# Designing a minibinder for a DUF1579 protein

The target is a DUF1579 domain-containing protein from a Planctomycetaceae bacterium.

Target sequence: MKMMRLLILAAFLLTSATGFSNASAEDLSGAWKGTWSNSNNRHTGPLRGRFIALNDSQYRAIFRGRFFGILPFRYAVVLDAAEQEDGSIRLRGSTFVSRLYGTFDYDATVRDGHFESTYTSSRFEGTFSMDRRSTRRK

Starting binder: DDNDLYVYFKMFMFAGYVEDIDDLEEMQEASKKFLKALEIMLKKYELSEETKERFAKYKSEVKENINSLEGLKKIYAEMKEELQKL

Here is the predicted structure of the unmutated complex.
């Protein structure tokens, strides 16, 4: 007599591996467009973004926008990326701007082609909110 | 002053924008927007005399160098460094 018991736990891991890798790579690629806002004065304006992978866990985020509808700005910050259990990507980073403006802390989530971040410092706070742009031509 | 801080931050952020500009015509267009923004900020905010003097300095330097890519790059790089040290 011989009793064979098959434990099928590996199927769960295989399913997770095949679906996961493709979704994460595409969620940060491409051009992003949305708005910035400042909670201190309720001002808003256009924002564009791009994320450049530095390594497996860090991105250089490049943001461009306008003040008063005309004055362009650009800046970059390194964000540490961590995949969450629900498949979203959390991005966090800090940058020291100067003694006058202080350190800006960023805490963002990317989910379903949407980037949402807070930014905070000793004197400023607000949000960045962007969607990944379609690459289809019309 | 909060108004001074606010306008300095916008100028600092603009200085980052122009770092990537290597075309004179593109830099001239950005510089015209900067000059316009200085006028808007002077009308919108009550600014210290020191800040008004700093605006006049940058306005003059940009106008004097409007046809020089390297001149404009130098002006904005020096502006960025000044505004970080305040």
């Amino acid at each position: 007599m011989k009793m064979m018991r098959l434990l099928i736990l590996a199927a769960f891991l295989l399913t997770s591996a095949t679906g996961f890798s493709n979704a994460s790579a595409e969620d940060l690629s491409g051009a992003w467009k949305g708005t910035w806002s400042n909670s201190n004065n309720r001002h808003t304006g256009p924002l564009r973004g791009r994320f450049i992978a530095l390594n497996d866990s860090q991105y250089r985020a490049i943001f461009r926008g306008r003040f008063f509808g005309i004055l362009p700005f650009r800046y970059a910050v390194v964000l540490d990326a961590a995949e969450q259990e629900d498949g979203s990507i959390r991005l966090r980073g800090s940058t020291f701007v100067s003694r006058l403006y202080g350190t800006f802390d960023y805490d963002a989530t990317v989910r379903d082609g949407h980037f949402e971040s807070t930014y905070t410092s000793s004197r400023f706070e607000g949000t960045f909110s962007m969607d990944r742009r379609s690459t289809r031509r019309k | 002053d909060d108004n001074d801080l606010y306008v300095y931050f916008k100028m600092f952020m603009f200085a980052g924008y122009v770092e990537d500009i290597d075309d004179l015509e593109e830099m001239q267009e950005a510089s015209k927007k900067f000059l316009k923004a200085l006028e808007i900020m002077l009308k919108k905010y009550e600014l210290s005399e020191e800040t008004k003097e700093r605006f006049a300095k940058y306005k003059s330097e940009v106008k004097e160098n409007i046809n020089s890519l390297e001149g404009l790059k130098k002006i904005y790089a020096e502006m960025k460094e000044e505004l970080q040290k305040l």

Every structure and every effect of an edit described here is computed, not measured.

## 1. K36M+Y45L

Binder Lys36 rests on target Ile70, while binder Tyr45 grazes target His43 and Phe68. What do two aliphatic replacements do?

They are predicted to improve binding, and this becomes the working design. Met36 keeps the Ile70 contact and Leu45 packs against Phe68. Both plausibly suit these greasy partners, though neither is tested alone.

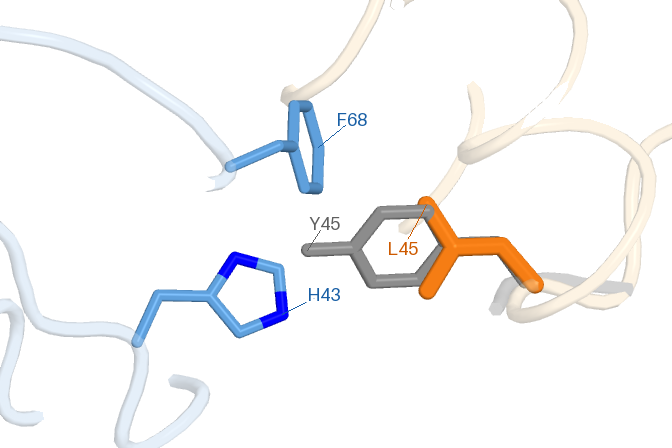
Y45L near target His43 and Phe68, with the old binder overlaid on the new pose: old side chain gray, new orange, target residues blue. Here and below, any dashes link polar atoms that lie close in one sampled model; the description keeps to bonds found in a majority of the models.

## 2. Y17E+M36Q+A37G

The binder's Tyr17 lies along target Pro72, Phe73 and Arg74, Met36 meets target Ile70, and Ala37 meets target Leu71. Can polar residues and a glycine stand in?

The calculation strongly disfavors them and yields no reliable pose. Lost nonpolar surface and a helix loosened by glycine are possible causes.

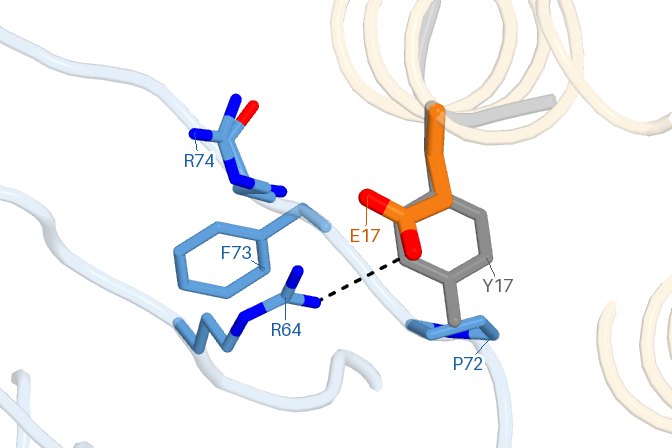
Y17E with target Arg64, Pro72, Phe73 and Arg74.

## 3. F9Y+G16N

Binder Phe9 sits among target Tyr101, Phe104 and Phe124; binder Gly16 has no steady partner. How much do a hydroxyl and an amide matter?

This design is a far poorer predicted binder. Tyr9 hydrogen-bonds to Tyr101 through its backbone but loses Phe124, and Asn16 only brushes target Arg74. The aromatic cluster may accommodate a hydroxyl poorly.

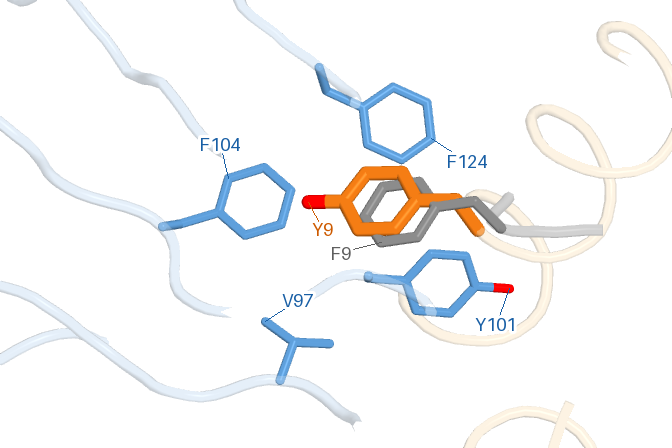
F9Y with target Val97, Tyr101, Phe104 and Phe124.

## 4. L5I+K10A+G16N

Binder Leu5 touches target Tyr101, Arg123 and Phe124. Binder Lys10 hydrogen-bonds to target His43 and packs against Phe67 and Phe68. What if both change, along with the unengaged Gly16?

The result outperforms in silico and becomes the working design. Ile5 keeps only Arg123, Ala10 keeps both phenylalanines, and Asn16 makes no lasting contact. Binder Tyr6 now reaches Phe67 and Phe68, and binder Phe9 reaches Phe67, perhaps because alanine leaves room. Asn16's presence here also points to Tyr9 as the previous design's problem.

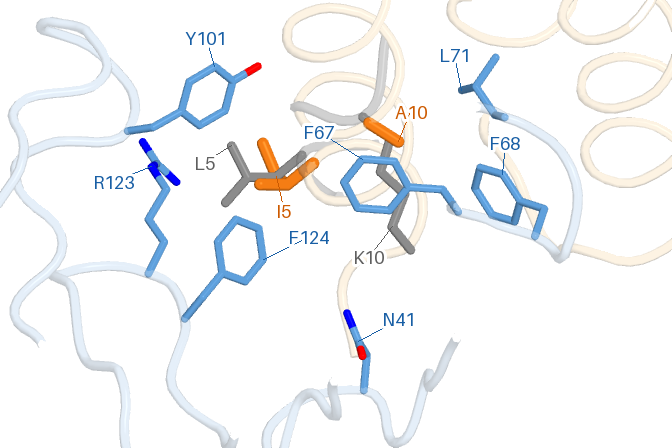
L5I+K10A with target Asn41, Phe67, Phe68, Tyr101, Arg123 and Phe124.

## 5. A10K+K33Q

Binder Ala10 touches target Phe67 and Phe68, and binder Lys33 touches target Ile70 and Pro72. What follows if lysine returns at 10 and glutamine takes 33?

Predicted binding falls sharply. Lys10 keeps both phenylalanines, but binder Tyr6 loses them and target His43, suggesting competition for space. Gln33 also lets go of Ile70.

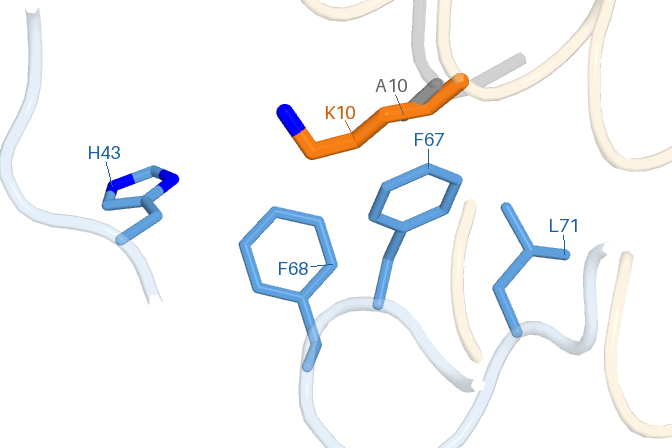
A10K with target His43, Phe67, Phe68 and Leu71.

## 6. F9I+A10Y+L45S

Binder Phe9 contacts target Phe67, Tyr101, Phe104 and Phe124, while binder Ala10 and Leu45 share target Phe68. How does shifting a ring from 9 to 10 fare, with serine at 45?

It underperforms in silico. Tyr10 hydrogen-bonds to target Asn41 and His43, yet binder Tyr6 again loses three partners. Ile9 gives up Phe67 and Phe104, and Ser45 disengages. The new bonds apparently cannot repay the lost packing.

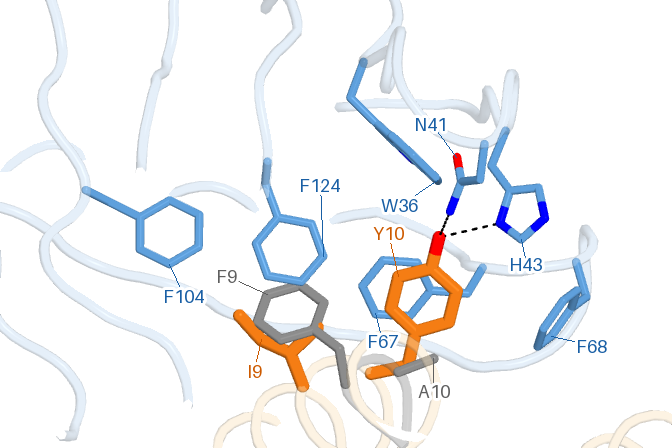
A10Y+F9I with target Asn41, His43, Phe67, Phe68, Phe104 and Phe124.

## 7. Y6L+K33R

Binder Tyr6 spans target Asn41, His43, Phe67, Phe68 and Phe124, and binder Lys33 lies on target Ile70 and Pro72. Will leucine and arginine serve?

They are predicted to impair binding severely. Leu6 retains only Phe68. Arg33 hydrogen-bonds to the Ile70 backbone but nears target Arg66, so charge repulsion may add to the cost of the missing ring.

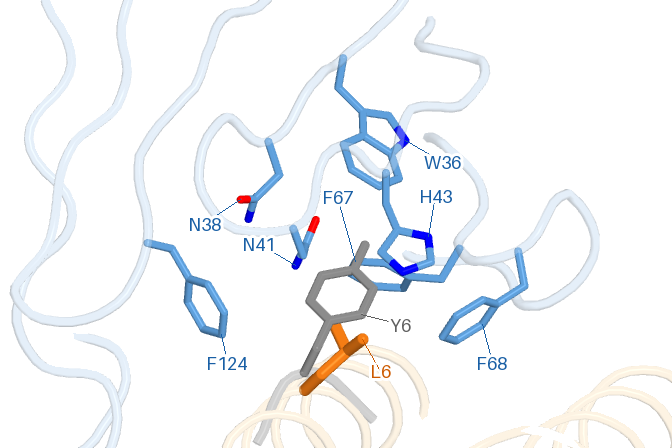
Y6L with target Asn41, His43, Phe67, Phe68 and Phe124.

## 8. Y6R+F9I+F14W

Binder Tyr6 and Phe9 both touch target Phe67 and Phe124, and binder Phe14 covers target Leu71 and Pro72. What happens when all three rings are replaced?

The design is predicted to bind much worse. Arg6 hydrogen-bonds to target His43 but packs on none of the phenylalanines, and Ile9 holds only target Tyr101 and Phe124. Trp14 keeps its partners, making the first two edits likelier causes.

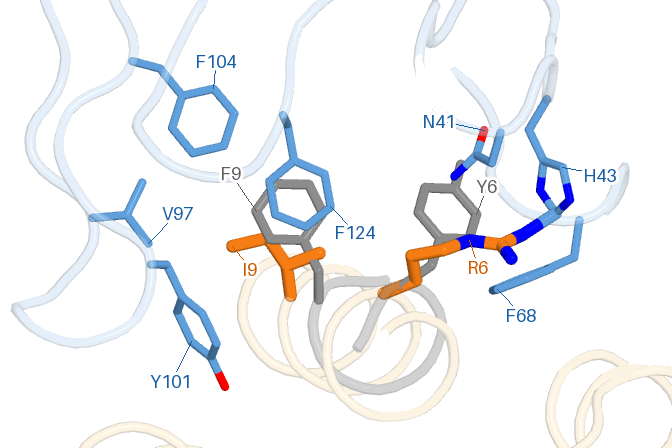
Y6R+F9I with target Asn41, His43, Phe68, Tyr101, Phe104 and Phe124.

## 9. M13F+Y17I+I40T

Binder Met13 touches target Phe67 and Tyr75. Binder Tyr17 packs along target Pro72 to Arg74, with a backbone hydrogen bond to Arg74, and binder Ile40 skims target Phe68 and Ile70. Does reshaping these positions help?

The calculation disfavors it. Phe13 trades Phe67 for target Phe73 and Val97, Ile17 keeps the packing without the bond, and Thr40 stays marginal. Binder Ala10, Met11 and Lys33 each lose a contact, which may reflect a shifted fit.

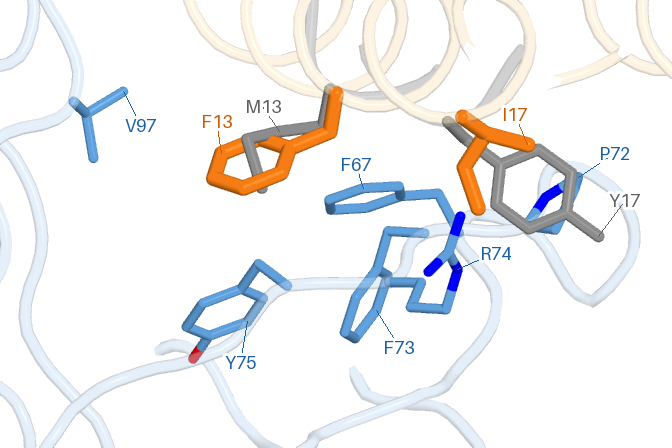
M13F+Y17I with target Phe67, Pro72, Phe73, Arg74, Tyr75 and Val97.

## 10. D1S+A10F+M11L

Binder Asp1 has no steady partner, Ala10 faces target Phe67 and Phe68, and Met11 meets target Leu71. Does phenylalanine suit position 10, with serine at 1 and leucine at 11?

The combination underperforms badly in silico. Phe10 touches both rings, but binder Tyr6 loses them and target His43, again suggesting crowding. Leu11 scarcely reaches Leu71, and Ser1 stays free.

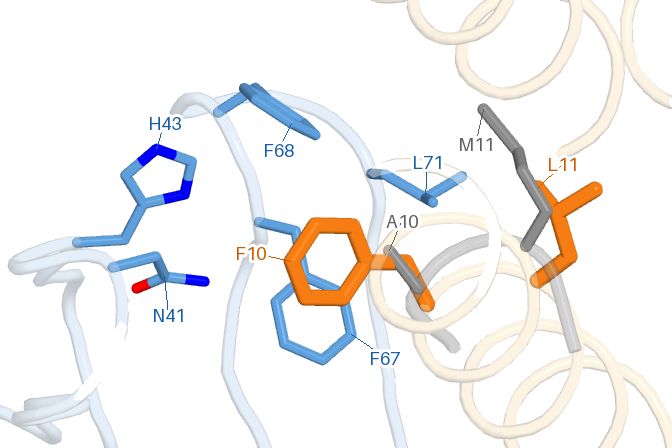
A10F+M11L with target Asn41, His43, Phe67, Phe68 and Leu71.

## 11. D1S+A10F+M11I

What if the same edits at 1 and 10 come with isoleucine replacing binder Met11, the partner of target Leu71?

This too is a much poorer predicted binder. Ile11 has no steady contact, and Phe10 adds target His43 while binder Tyr6 suffers the same losses. Phe10 is a shared suspect, although both designs also weaken the Leu71 contact.

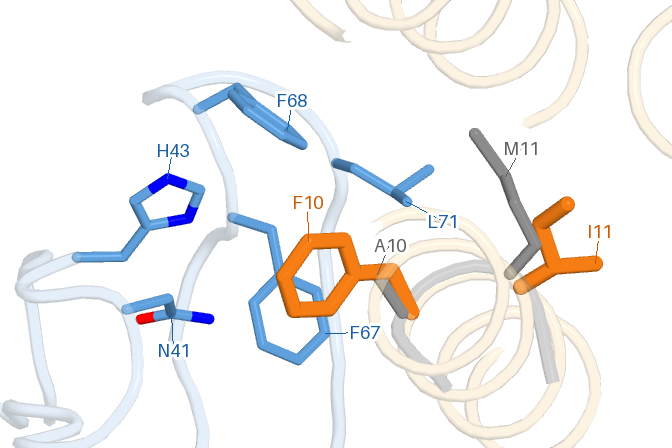
A10F+M11I with target Asn41, His43, Phe67, Phe68 and Leu71.

## 12. Y6F+F9M

Binder Tyr6 bridges target Asn41, His43, Phe67, Phe68 and Phe124, and binder Phe9 sits against target Phe67, Tyr101, Phe104 and Phe124. Are phenylalanine and methionine adequate substitutes?

Predicted binding is about the same, and the working design stays. Phe6 keeps all five partners and adds target Trp36; Met9 packs on all but Phe67. The hydroxyl at 6 seems dispensable, and a flexible nonpolar chain seems sufficient at 9.

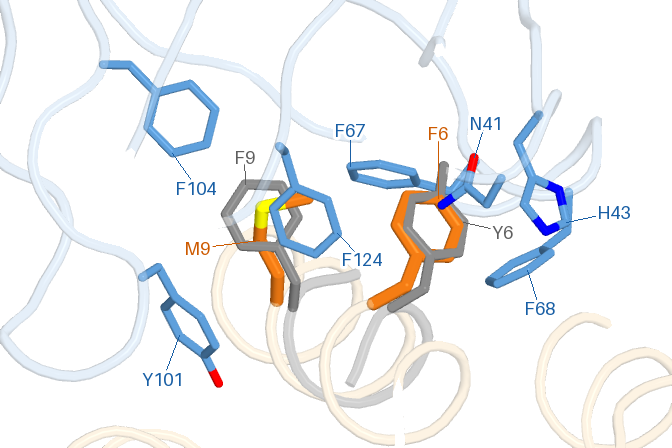
Y6F+F9M with target Asn41, His43, Phe67, Phe68, Tyr101, Phe104 and Phe124.

## 13. Y6L+F14Y+L83M

Binder Tyr6 has its five partners, Phe14 covers target Leu71 and Pro72, and Leu83 brushes target Leu100 and Tyr101. How does leucine at 6 fare in this company?

The design is heavily disfavored by the calculation. Tyr14 keeps its contacts and Met83 gains a backbone hydrogen bond to Tyr101, but Leu6 merely grazes target Asn41, His43 and Phe124. The missing ring probably dominates.

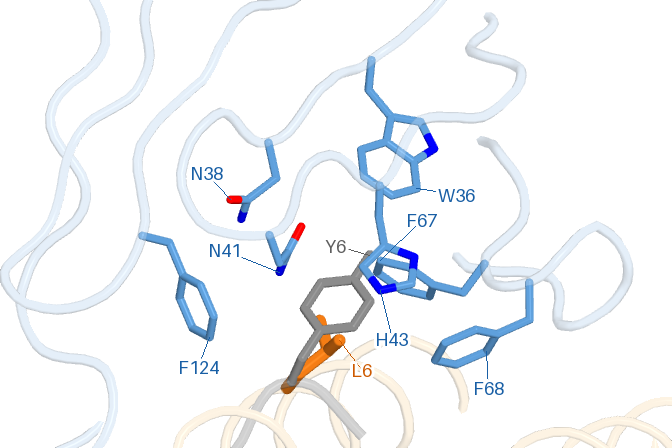
Y6L with target Trp36, Asn41, His43, Phe67, Phe68 and Phe124.

## 14. Y6L+L86I

Binder Leu86 just reaches target Leu100. What if isoleucine goes there while leucine again replaces the broadly packed Tyr6?

It is predicted to bind far worse. Ile86 settles against Leu100, but Leu6 holds only target His43 and Phe68. Similar results with different companion edits implicate Y6L.

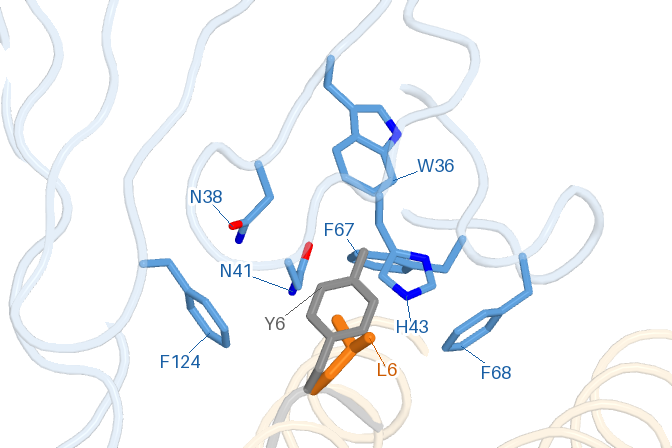
Y6L with target Asn38, Asn41, His43, Phe67, Phe68 and Phe124.

## 15. I5L+F12P+L45Y

Binder Ile5 touches target Arg123, Phe12 touches target Val97 and Tyr101, and Leu45 touches target Phe68. What comes of restoring two starting residues and putting proline at 12?

The edits are predicted to impair binding greatly. Leu5 gains contacts and Tyr45 packs on Phe68, but Pro12 engages nothing steadily. Proline lacks the backbone NH a helix needs, so it may also distort the first helix.

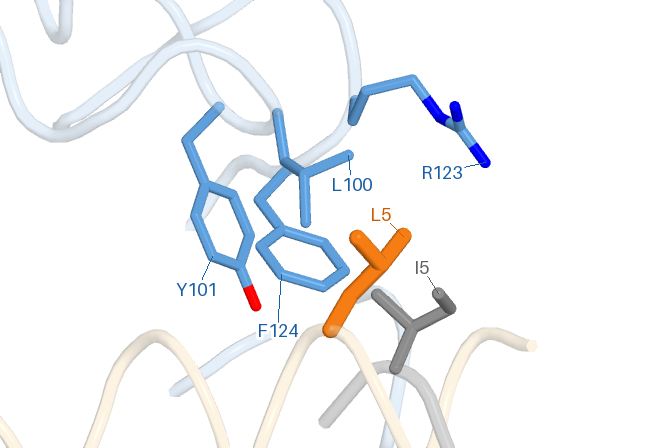
I5L with target Leu100, Tyr101, Arg123 and Phe124.

## 16. Y6H+F12A+D20F

Binder Tyr6 reaches from target Asn41 to Phe124, Phe12 lies on target Val97 and Tyr101, and Asp20 grazes target Arg74. Can histidine, alanine and phenylalanine take over?

They make a poorer predicted binder. His6 hydrogen-bonds to Asn41 and keeps every partner except Phe124, while Ala12 and Phe20 have no steady contacts. Keeping a ring at 6 may explain why the drop is milder than with leucine.

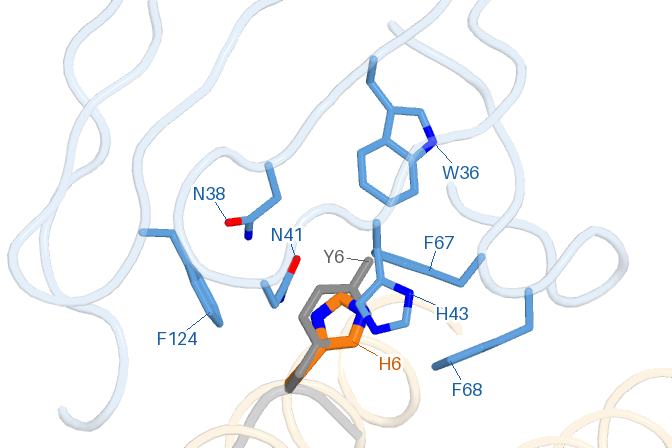
Y6H with target Asn41, His43, Phe67, Phe68 and Phe124.

## What the predictions favor

Design 4 is the best overall. It carries L5I+K10A+G16N+K36M+Y45L and is predicted to bind far better than the start, with a confidently modelled interface.

Final binder: DDNDIYVYFAMFMFANYVEDIDDLEEMQEASKKFLMALEIMLKKLELSEETKERFAKYKSEVKENINSLEGLKKIYAEMKEELQKL

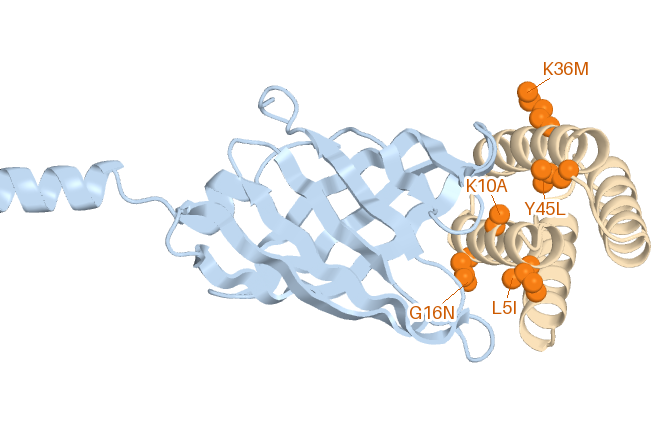
The final complex, with the target pale blue, the binder pale orange and side chains changed from the start as orange spheres.

The predictions favor a largely nonpolar face, led by the binder's first helix. Position 6 wants tyrosine or phenylalanine against target His43, Phe67, Phe68 and Phe124. Position 10 does best as alanine, apparently leaving that ring room. Position 9 suits phenylalanine, or methionine alongside Phe6, against target Tyr101, Phe104 and Phe124.

Binder Phe12 and Met13 extend the packing to target Val97 and Tyr75. Binder Met11, Phe14, Tyr17, Phe34, Met36 and Ala37 cover the target strand from Ile70 to Arg74, and binder Met41 and Leu45 meet target Phe68.

Since the edits come in groups, individual blame is inferred. The calculations argue against leucine or arginine at 6, tyrosine or isoleucine at 9, bulky residues at 10, proline or alanine at 12, and trading nonpolar packing for new hydrogen bonds.